Designing a nanobody against a bacterial four-helix bundle protein

A phenylalanine on the first helix of this bacterial four-helix bundle protein offers a binder a greasy ring among largely polar and charged neighbors. Our binder is a 118-residue nanobody, numbered sequentially along its chain, as is the target. All structures and binding outcomes here are predictions from a modeled interface, not measurements.

The target: MTEKELFIKNFKNRTKKFAVDIIALCDSLKESKATPVVTYQLIKSSSSTGANYRAACRARSKSEFFSKICIVVEEADESEYWLEIINDANLSNNKEELSRLTQEANEITKIMAKAKNSTYGK

The starting nanobody: QVQLQESGGGLVQAGGSLRLSCAASGTILSNYIMGWYRQAPGKERELVAGITTDGDSDYADSVKSRFTISRDNAKNTVYLQMNSLKPEDTAVYYCAALPYDDYSFSYWGQGTQVTVSS

Predicted complex (target, then binder):
Amino acid sequence: MTEKELFIKNFKNRTKKFAVDIIALCDSLKESKATPVVTYQLIKSSSSTGANYRAACRARSKSEFFSKICIVVEEADESEYWLEIINDANLSNNKEELSRLTQEANEITKIMAKAKNSTYGK
Amino acid sequence: QVQLQESGGGLVQAGGSLRLSCAASGTILSNYIMGWYRQAPGKERELVAGITTDGDSDYADSVKSRFTISRDNAKNTVYLQMNSLKPEDTAVYYCAALPYDDYSFSYWGQGTQVTVSS
């Protein structure tokens, strides 16, 4: 067992938990004309984050890994954006969970940006 | 400032057991992937046990079934139970933490010596 294998095992579970927690948050949002649109986009981007990470872990080349990690970064960053929209539009009564998930999206983005940058620069 | 402190090392006869502890200050360990490394004289440091944030554990083949990593989040402590110890387990054992916002182990304890006599 290696450090990399242990991290991958943990991060697959972490990104899946993120998506599941996003679904729960979305189920609790206030009714509004915006809510269905934001819910669709956020669930899609947060689920795509984990799915593309799994694909990156199965990459057959450095180029394929880089391509998949770029998508993970983009989808995690998009998830943070939709969470900011939920906050600024006052769509959630659960401000503590909203803040936690926003920070989690930011942390996933930063970690995957490091993985992206180290693929060719390290 | 995260600080890790190992304890529980010592001298033990082959076939014996020891339990190592790693206590943390300056952070909450439940957010960290935790690992136990060891380094024997003249050898590279090796990861022997690891535990994920949600409690899944994994082991090096050389210690599988003999060593058990666990954590007690209430005590902010990680343990390594070492059973059926062999002379080749003799090493300095280090606790290490992988930050929630990173992808490599970056916090390390000072180490605790384990010596297994035949």

The site comprises the target's M1 and T2, the helical stretch from E3 to R14, including that phenylalanine, F7, and a second helical stretch from E104 to K114. Each round mutates the parent, the best design so far. Mutations always belong to the nanobody, and the residues they touch belong to the target.

What does D58L/L98E/D101H do? In CDR2, D58 rests against M1; in CDR3, L98 lies on F7 and D101 makes a backbone hydrogen bond to K114. Predicted affinity decreases sharply, and the model cannot place the nanobody reliably. A charge beside the F7 ring is one plausible cost.

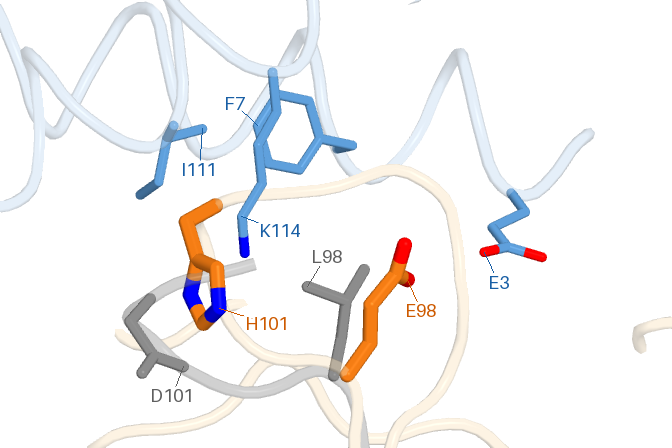
D101H and L98E are overlaid on the parent's pose near E3, F7, I111 and K114, with old side chains gray, new ones orange and target residues blue. Dashes in these pictures mark polar contacts in a single prediction; the discussion ignores those that don't recur across predictions.

How about D56N/D58G, at two CDR2 aspartates that lean on K9 and M1? The variant is far less likely to bind, by the model, and has no dependable pose. Losing two negative charges near the target's lysine may matter.

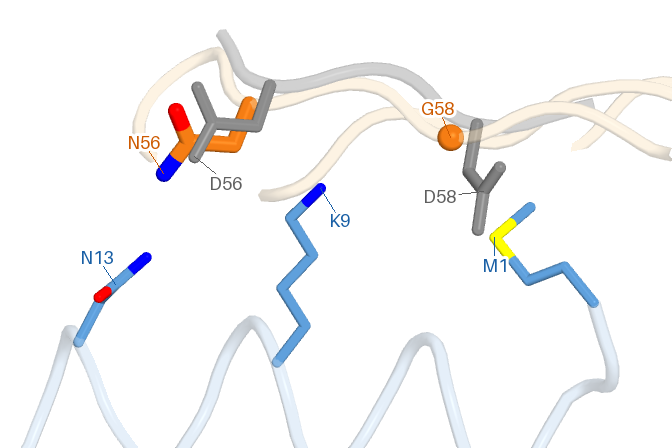
D56N and D58G are shown with M1, K9 and N13.

What follows from I33L/G50R/S57Y? I33, in CDR1, sits against L6, F7 and N10, while in CDR2 G50 grazes M1 and L6, and S57 grazes K9. This is a much poorer predicted binder, with no settled placement. Arginine may need room that glycine's position lacks.

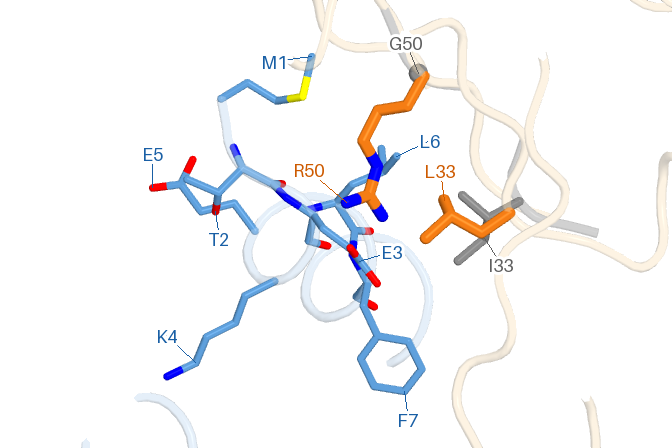
G50R and I33L are overlaid on the parent's pose beside target residues M1 through F7.

Now what of I33N/T52N/D58I/D102Q? I33 meets L6, F7 and N10, T52 in CDR2 meets K9 and N10, D58 meets M1, and D102 in CDR3 forms a salt bridge with K114. The design is predicted to bind far more weakly, and its position is uncertain. Polar asparagine probably covers L6 and F7 less well than isoleucine.

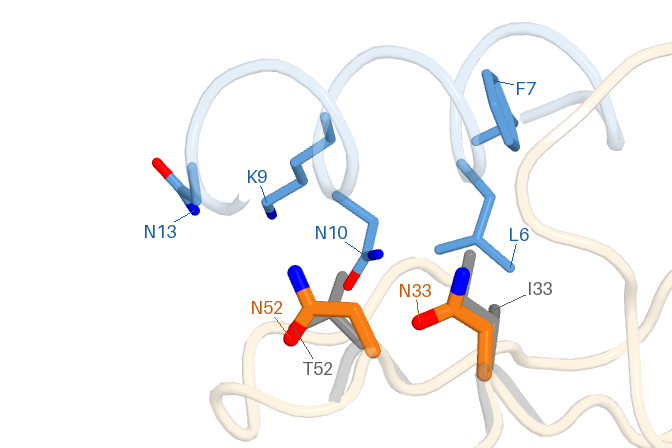
T52N and I33N are overlaid on the parent's pose near L6, F7, K9 and N10.

Where does G50M/T52I/Y59L lead? T52 lies against K9 and N10, G50 skims M1 and L6, and Y59 in CDR2 skims M1. Predicted affinity decreases steeply. Without a trustworthy pose, crowding at position 50 is only a guess.

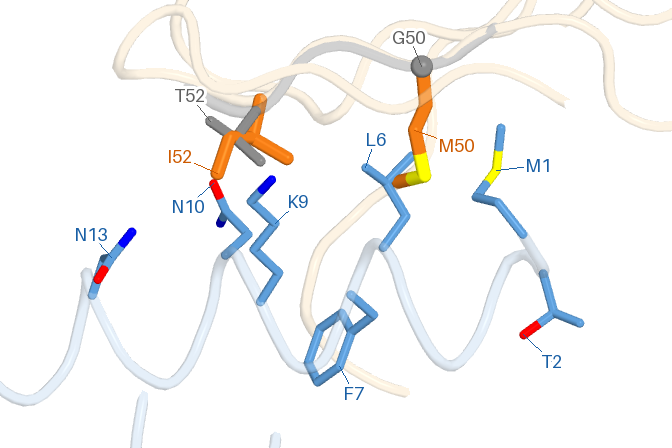
T52I and G50M are overlaid on the parent's pose near M1, L6, K9 and N10.

And G50D/I51V/D101N/Y103L? G50 and its neighbor I51 just reach L6, D101 bonds to K114 through the backbone, and Y103 in CDR3 leans on F7 and K114. We expect a much weaker binder, again with no clear pose. Aspartate at 50 could put an unpartnered charge beside L6.

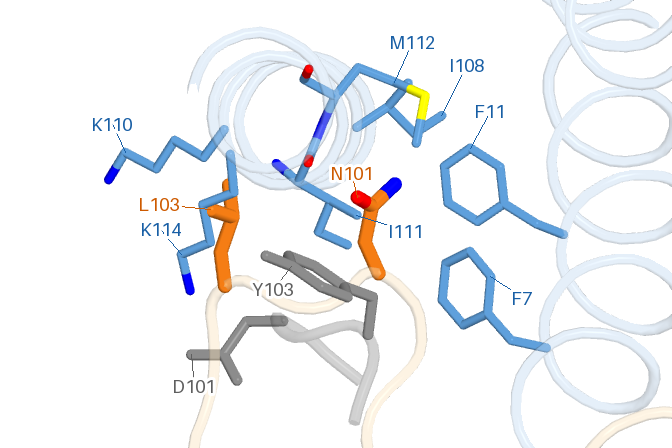
Y103L and D101N are overlaid on the parent's pose near F7, I111 and K114.

What happens with D101V/Y103K alone, changing the backbone partner of K114 and the tyrosine against F7 and K114? Predicted affinity decreases. V101 only brushes F7, I111 and K114, and K103 makes no lasting contact. Lysine seems ill suited to lie between an aromatic ring and another lysine.

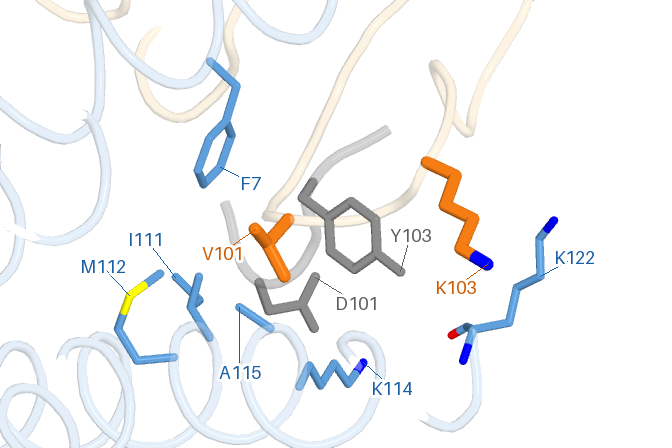
D101V and Y103K are shown near F7, I111 and K114, with the parent laid onto the new pose.

What would you expect of Y100R/D102Q? In CDR3, Y100 touches and hydrogen bonds to both R14 and E104, and D102 pairs with K114. The variant is predicted to bind more tightly and becomes the parent. R100 keeps the packing and backbone bond to R14 and forms salt bridges with E104 and E107, while Q102 only grazes the target. Reaching two glutamates plausibly outweighs both the lost K114 bridge and the like charge of R14.

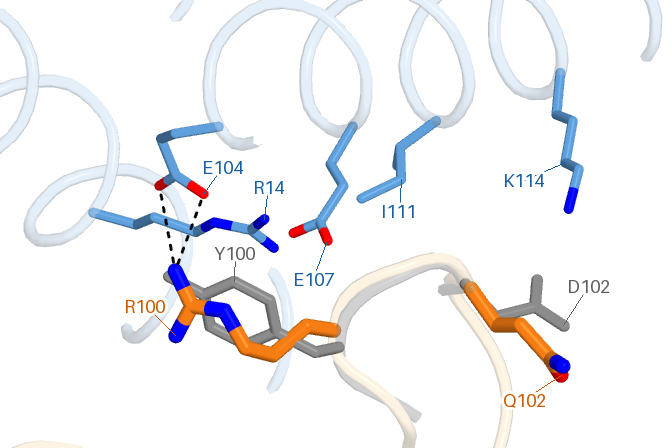
Y100R and D102Q are shown with R14, E104, E107 and K114.

How does D58V/R100K/D101Y/F105Y fare? D58 touches M1, R100 bridges the glutamates, D101 bonds to K114, and F105 in CDR3 rests on E3 and L6 with a backbone bond to E3. By the model, it is much less likely to bind. No reliable pose emerges to separate the four effects.

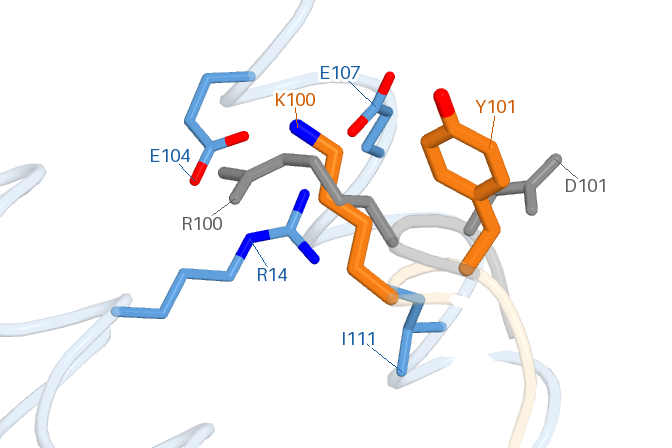
R100K and D101Y are shown with R14, E104, E107 and I111.

What about G50H/I51F/Y59N/R100K, which changes three light contacts around M1 and L6 along with the arginine at E104 and E107? Predicted affinity decreases greatly, and the placement is unresolved. Lysine may span the glutamates less well than arginine, but added bulk in CDR2 could equally be responsible.

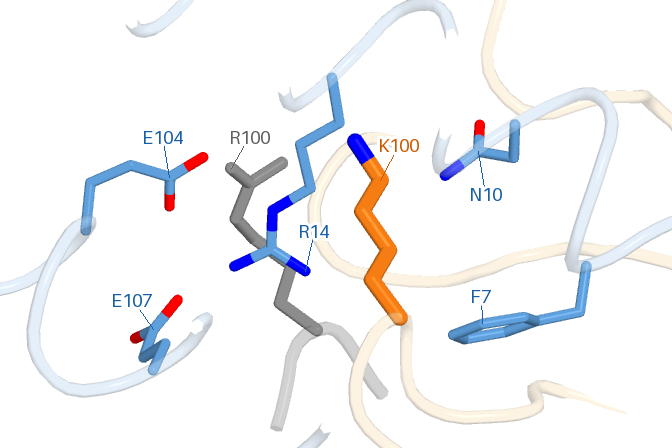
R100K is overlaid on the parent's pose near R14, E104 and E107.

What comes of D58S/Y59R/L98V/R100Y? D58 and, faintly, Y59 touch M1, L98 covers F7, and R100 pairs with both glutamates. The result is a poorer predicted binder. S58 and R59 keep similar contacts, but V98 loses hold of F7, and Y100 trades the salt bridges for a hydrogen bond to E104. Shorter reach and lost charge are the likely costs.

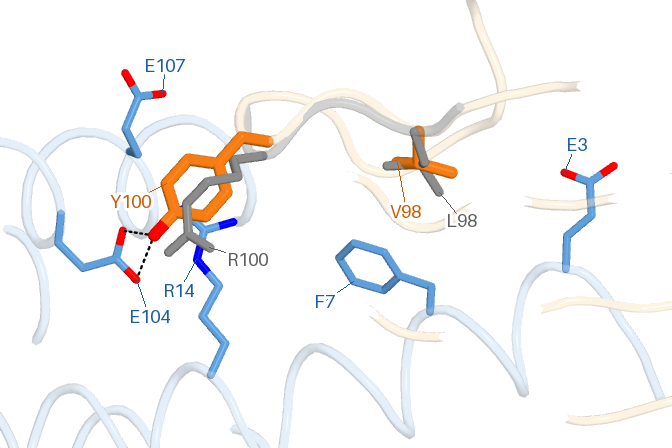
R100Y and L98V are shown with F7, R14, E104 and E107.

And G50M/I51F by themselves, where both old residues lightly touch L6 and G50 also M1? The design is expected to be a far weaker binder, with no credible pose. Enlarging this pair may disturb the nanobody's own packing or push the helix away.

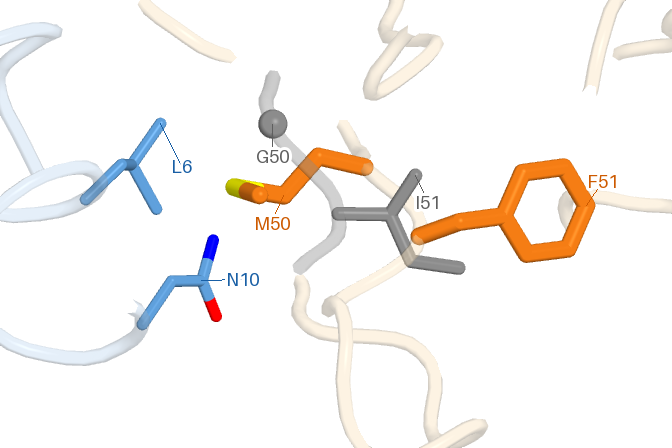
G50M and I51F are shown with L6 and N10.

What does D54T/D101E/F105Y bring? In this parent, D54 in CDR2 skims N10 and N13, D101 bonds to K114, and F105 holds E3 and L6. Binding is predicted to be much weaker. T54 hydrogen bonds to N13, but E101 lands near E107, and Y105 has no persistent contact. Repulsion between glutamates and the lost hold on E3 and L6 probably both count.

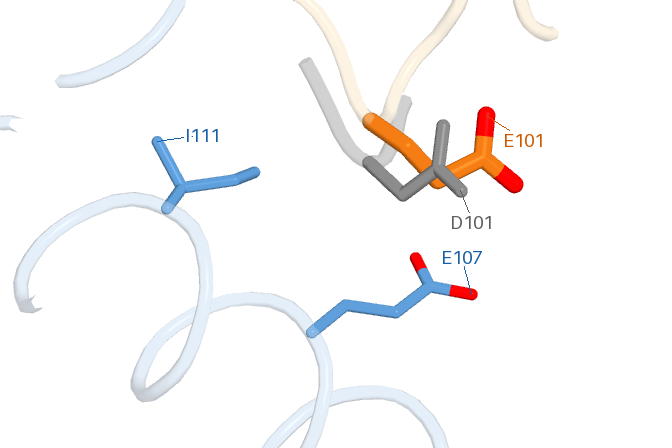
D101E is shown with E107 and I111.

How will S57A/L98M/Y103P do? S57 now has a backbone bond to K9, L98 lies on F7, and Y103 on F7 and K114. Predicted affinity increases, so this is the new parent. M98 reaches both E3 and F7, P103 stays on F7, and A57 only grazes K9, while D101 exchanges its K114 bond for contact with I111. Flexible methionine may fill the space better, and proline may stiffen the loop.

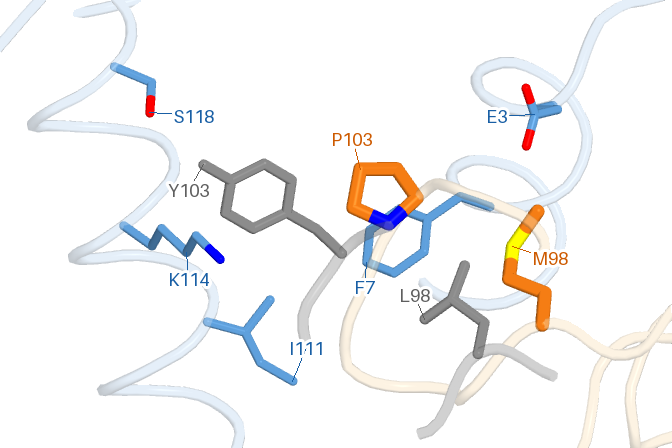
Y103P and L98M are shown with E3, F7, I111 and K114.

What of I28S/Y59F/Q102H/S106K? I28 in CDR1 and S106 in CDR3 have no regular contact, while Y59 brushes M1 and Q102 brushes F7. This is a better predicted binder, and all four mutations are carried forward. The contacts are essentially unchanged and do not explain the gain.

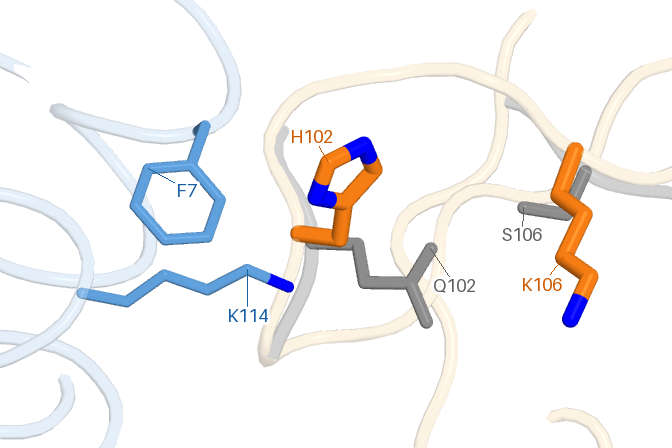
Q102H and S106K are shown with F7 and K114.

Where does G50M/R100L/F105Y take us? G50 skims M1 and L6, R100 now lies along R14 and bridges to E104, and F105 holds E3 and L6. The model makes binding far less likely and finds no convincing pose. Leucine cannot form the salt bridge, and the other two mutations have each accompanied large losses before.

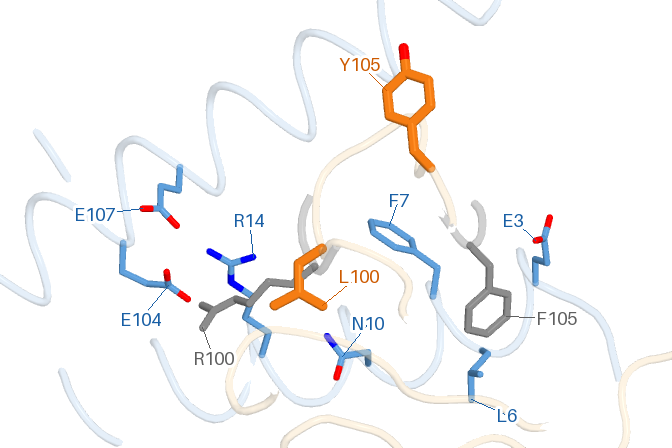
R100L and F105Y are overlaid on the parent's pose near E3, L6, R14 and E104.

How about T53Y/D54Q/D58F/P103F? In CDR2, T53 hydrogen bonds to N10 by backbone and side chain, D54 bonds to N13, and D58 touches M1 and K9; P103 sits on F7. Predicted affinity decreases sharply. Q54 keeps its bond, F58 adds L6, and F103 adds I111, K114 and A115. However, Y53 loses the backbone bond, and I33, T52 and D101 lose F7, K9 and I111 respectively. The new rings may be displacing better-fitting contacts.

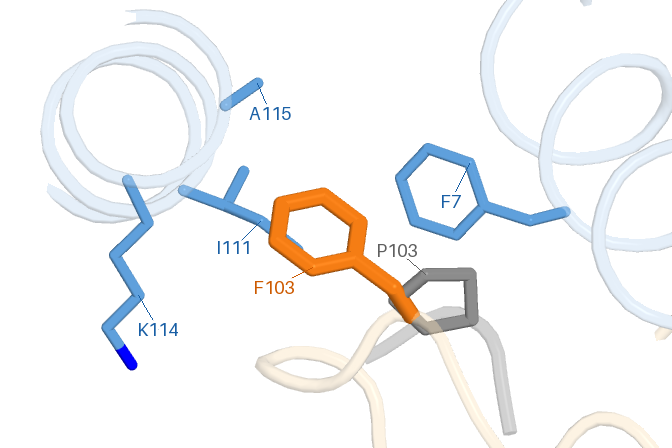
P103F is shown with F7, I111, K114 and A115.

What follows from T53G/F59Y/R100G/P103Y? T53 bonds to N10, F59 skims M1, R100 pairs with E104, and P103 touches F7. We expect a much weaker binder. Y59 and Y103 keep similar contacts and D101 regains its K114 bond, but G53 retains only the backbone bond and G100 hardly reaches the target. Removing those two polar side chains is the likeliest cause.

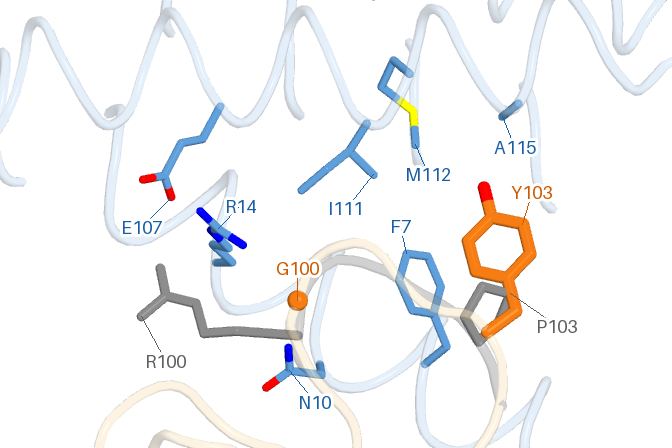
R100G and P103Y are shown with F7, R14, E107 and I111.

And I33P/M98A, where I33 covers L6, F7 and N10, and M98 covers E3 and F7? The variant is predicted to bind far more weakly. P33 keeps only N10 and A98 falls out of contact. Framework L47 picks up E3, but F105 loses its backbone bond there. Uncovering F7 at both positions probably explains much of the drop.

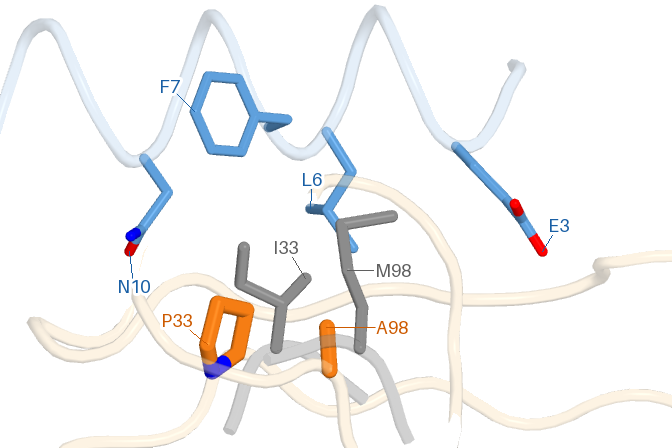
I33P and M98A are shown with E3, L6, F7 and N10.

The best design overall carries I28S/S57A/Y59F/L98M/Y100R/D102H/Y103P/S106K. It has a confidently modeled interface and is a far better predicted binder than the starting nanobody.

Its sequence: QVQLQESGGGLVQAGGSLRLSCAASGTSLSNYIMGWYRQAPGKERELVAGITTDGDADFADSVKSRFTISRDNAKNTVYLQMNSLKPEDTAVYYCAAMPRDHPSFKYWGQGTQVTVSS

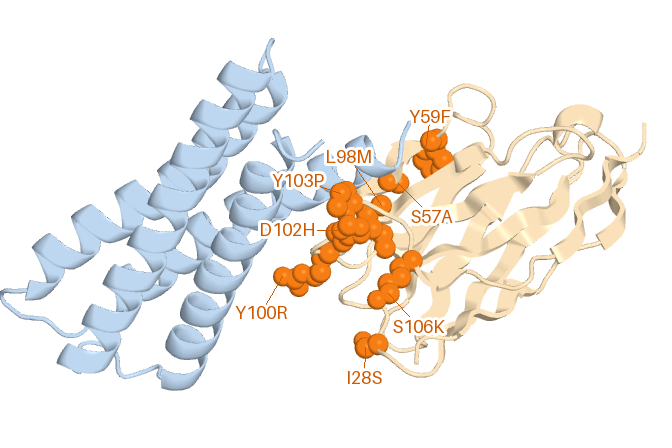
The final complex shows the target in pale blue, the nanobody in pale orange and side chains that differ from the start as orange spheres.

So what does this target want? Mutations always came in groups, so lessons about single positions are inferences. The predictions favor nonpolar cover for the target's L6 and F7: isoleucine at binder position 33, a long methionine at 98, proline at 103 and phenylalanine at 105. They favor arginine at 100, facing the target's E104 and E107, and small polar residues, T53 and D54, hydrogen bonding to its N10 and N13. The best design also keeps the binder's Y37 bonded to E3, L47 against M1 and T2, T52 and D58 against K9, and D101 against I111, while a salt bridge to K114 appears dispensable.

The predictions argue against replacing the binder's G50 or D58, shortening position 98, placing charges against the target's F7, putting glutamate at 101 near its E107, and using tyrosine at 105. They also discourage adding large rings where these cost contacts already in place.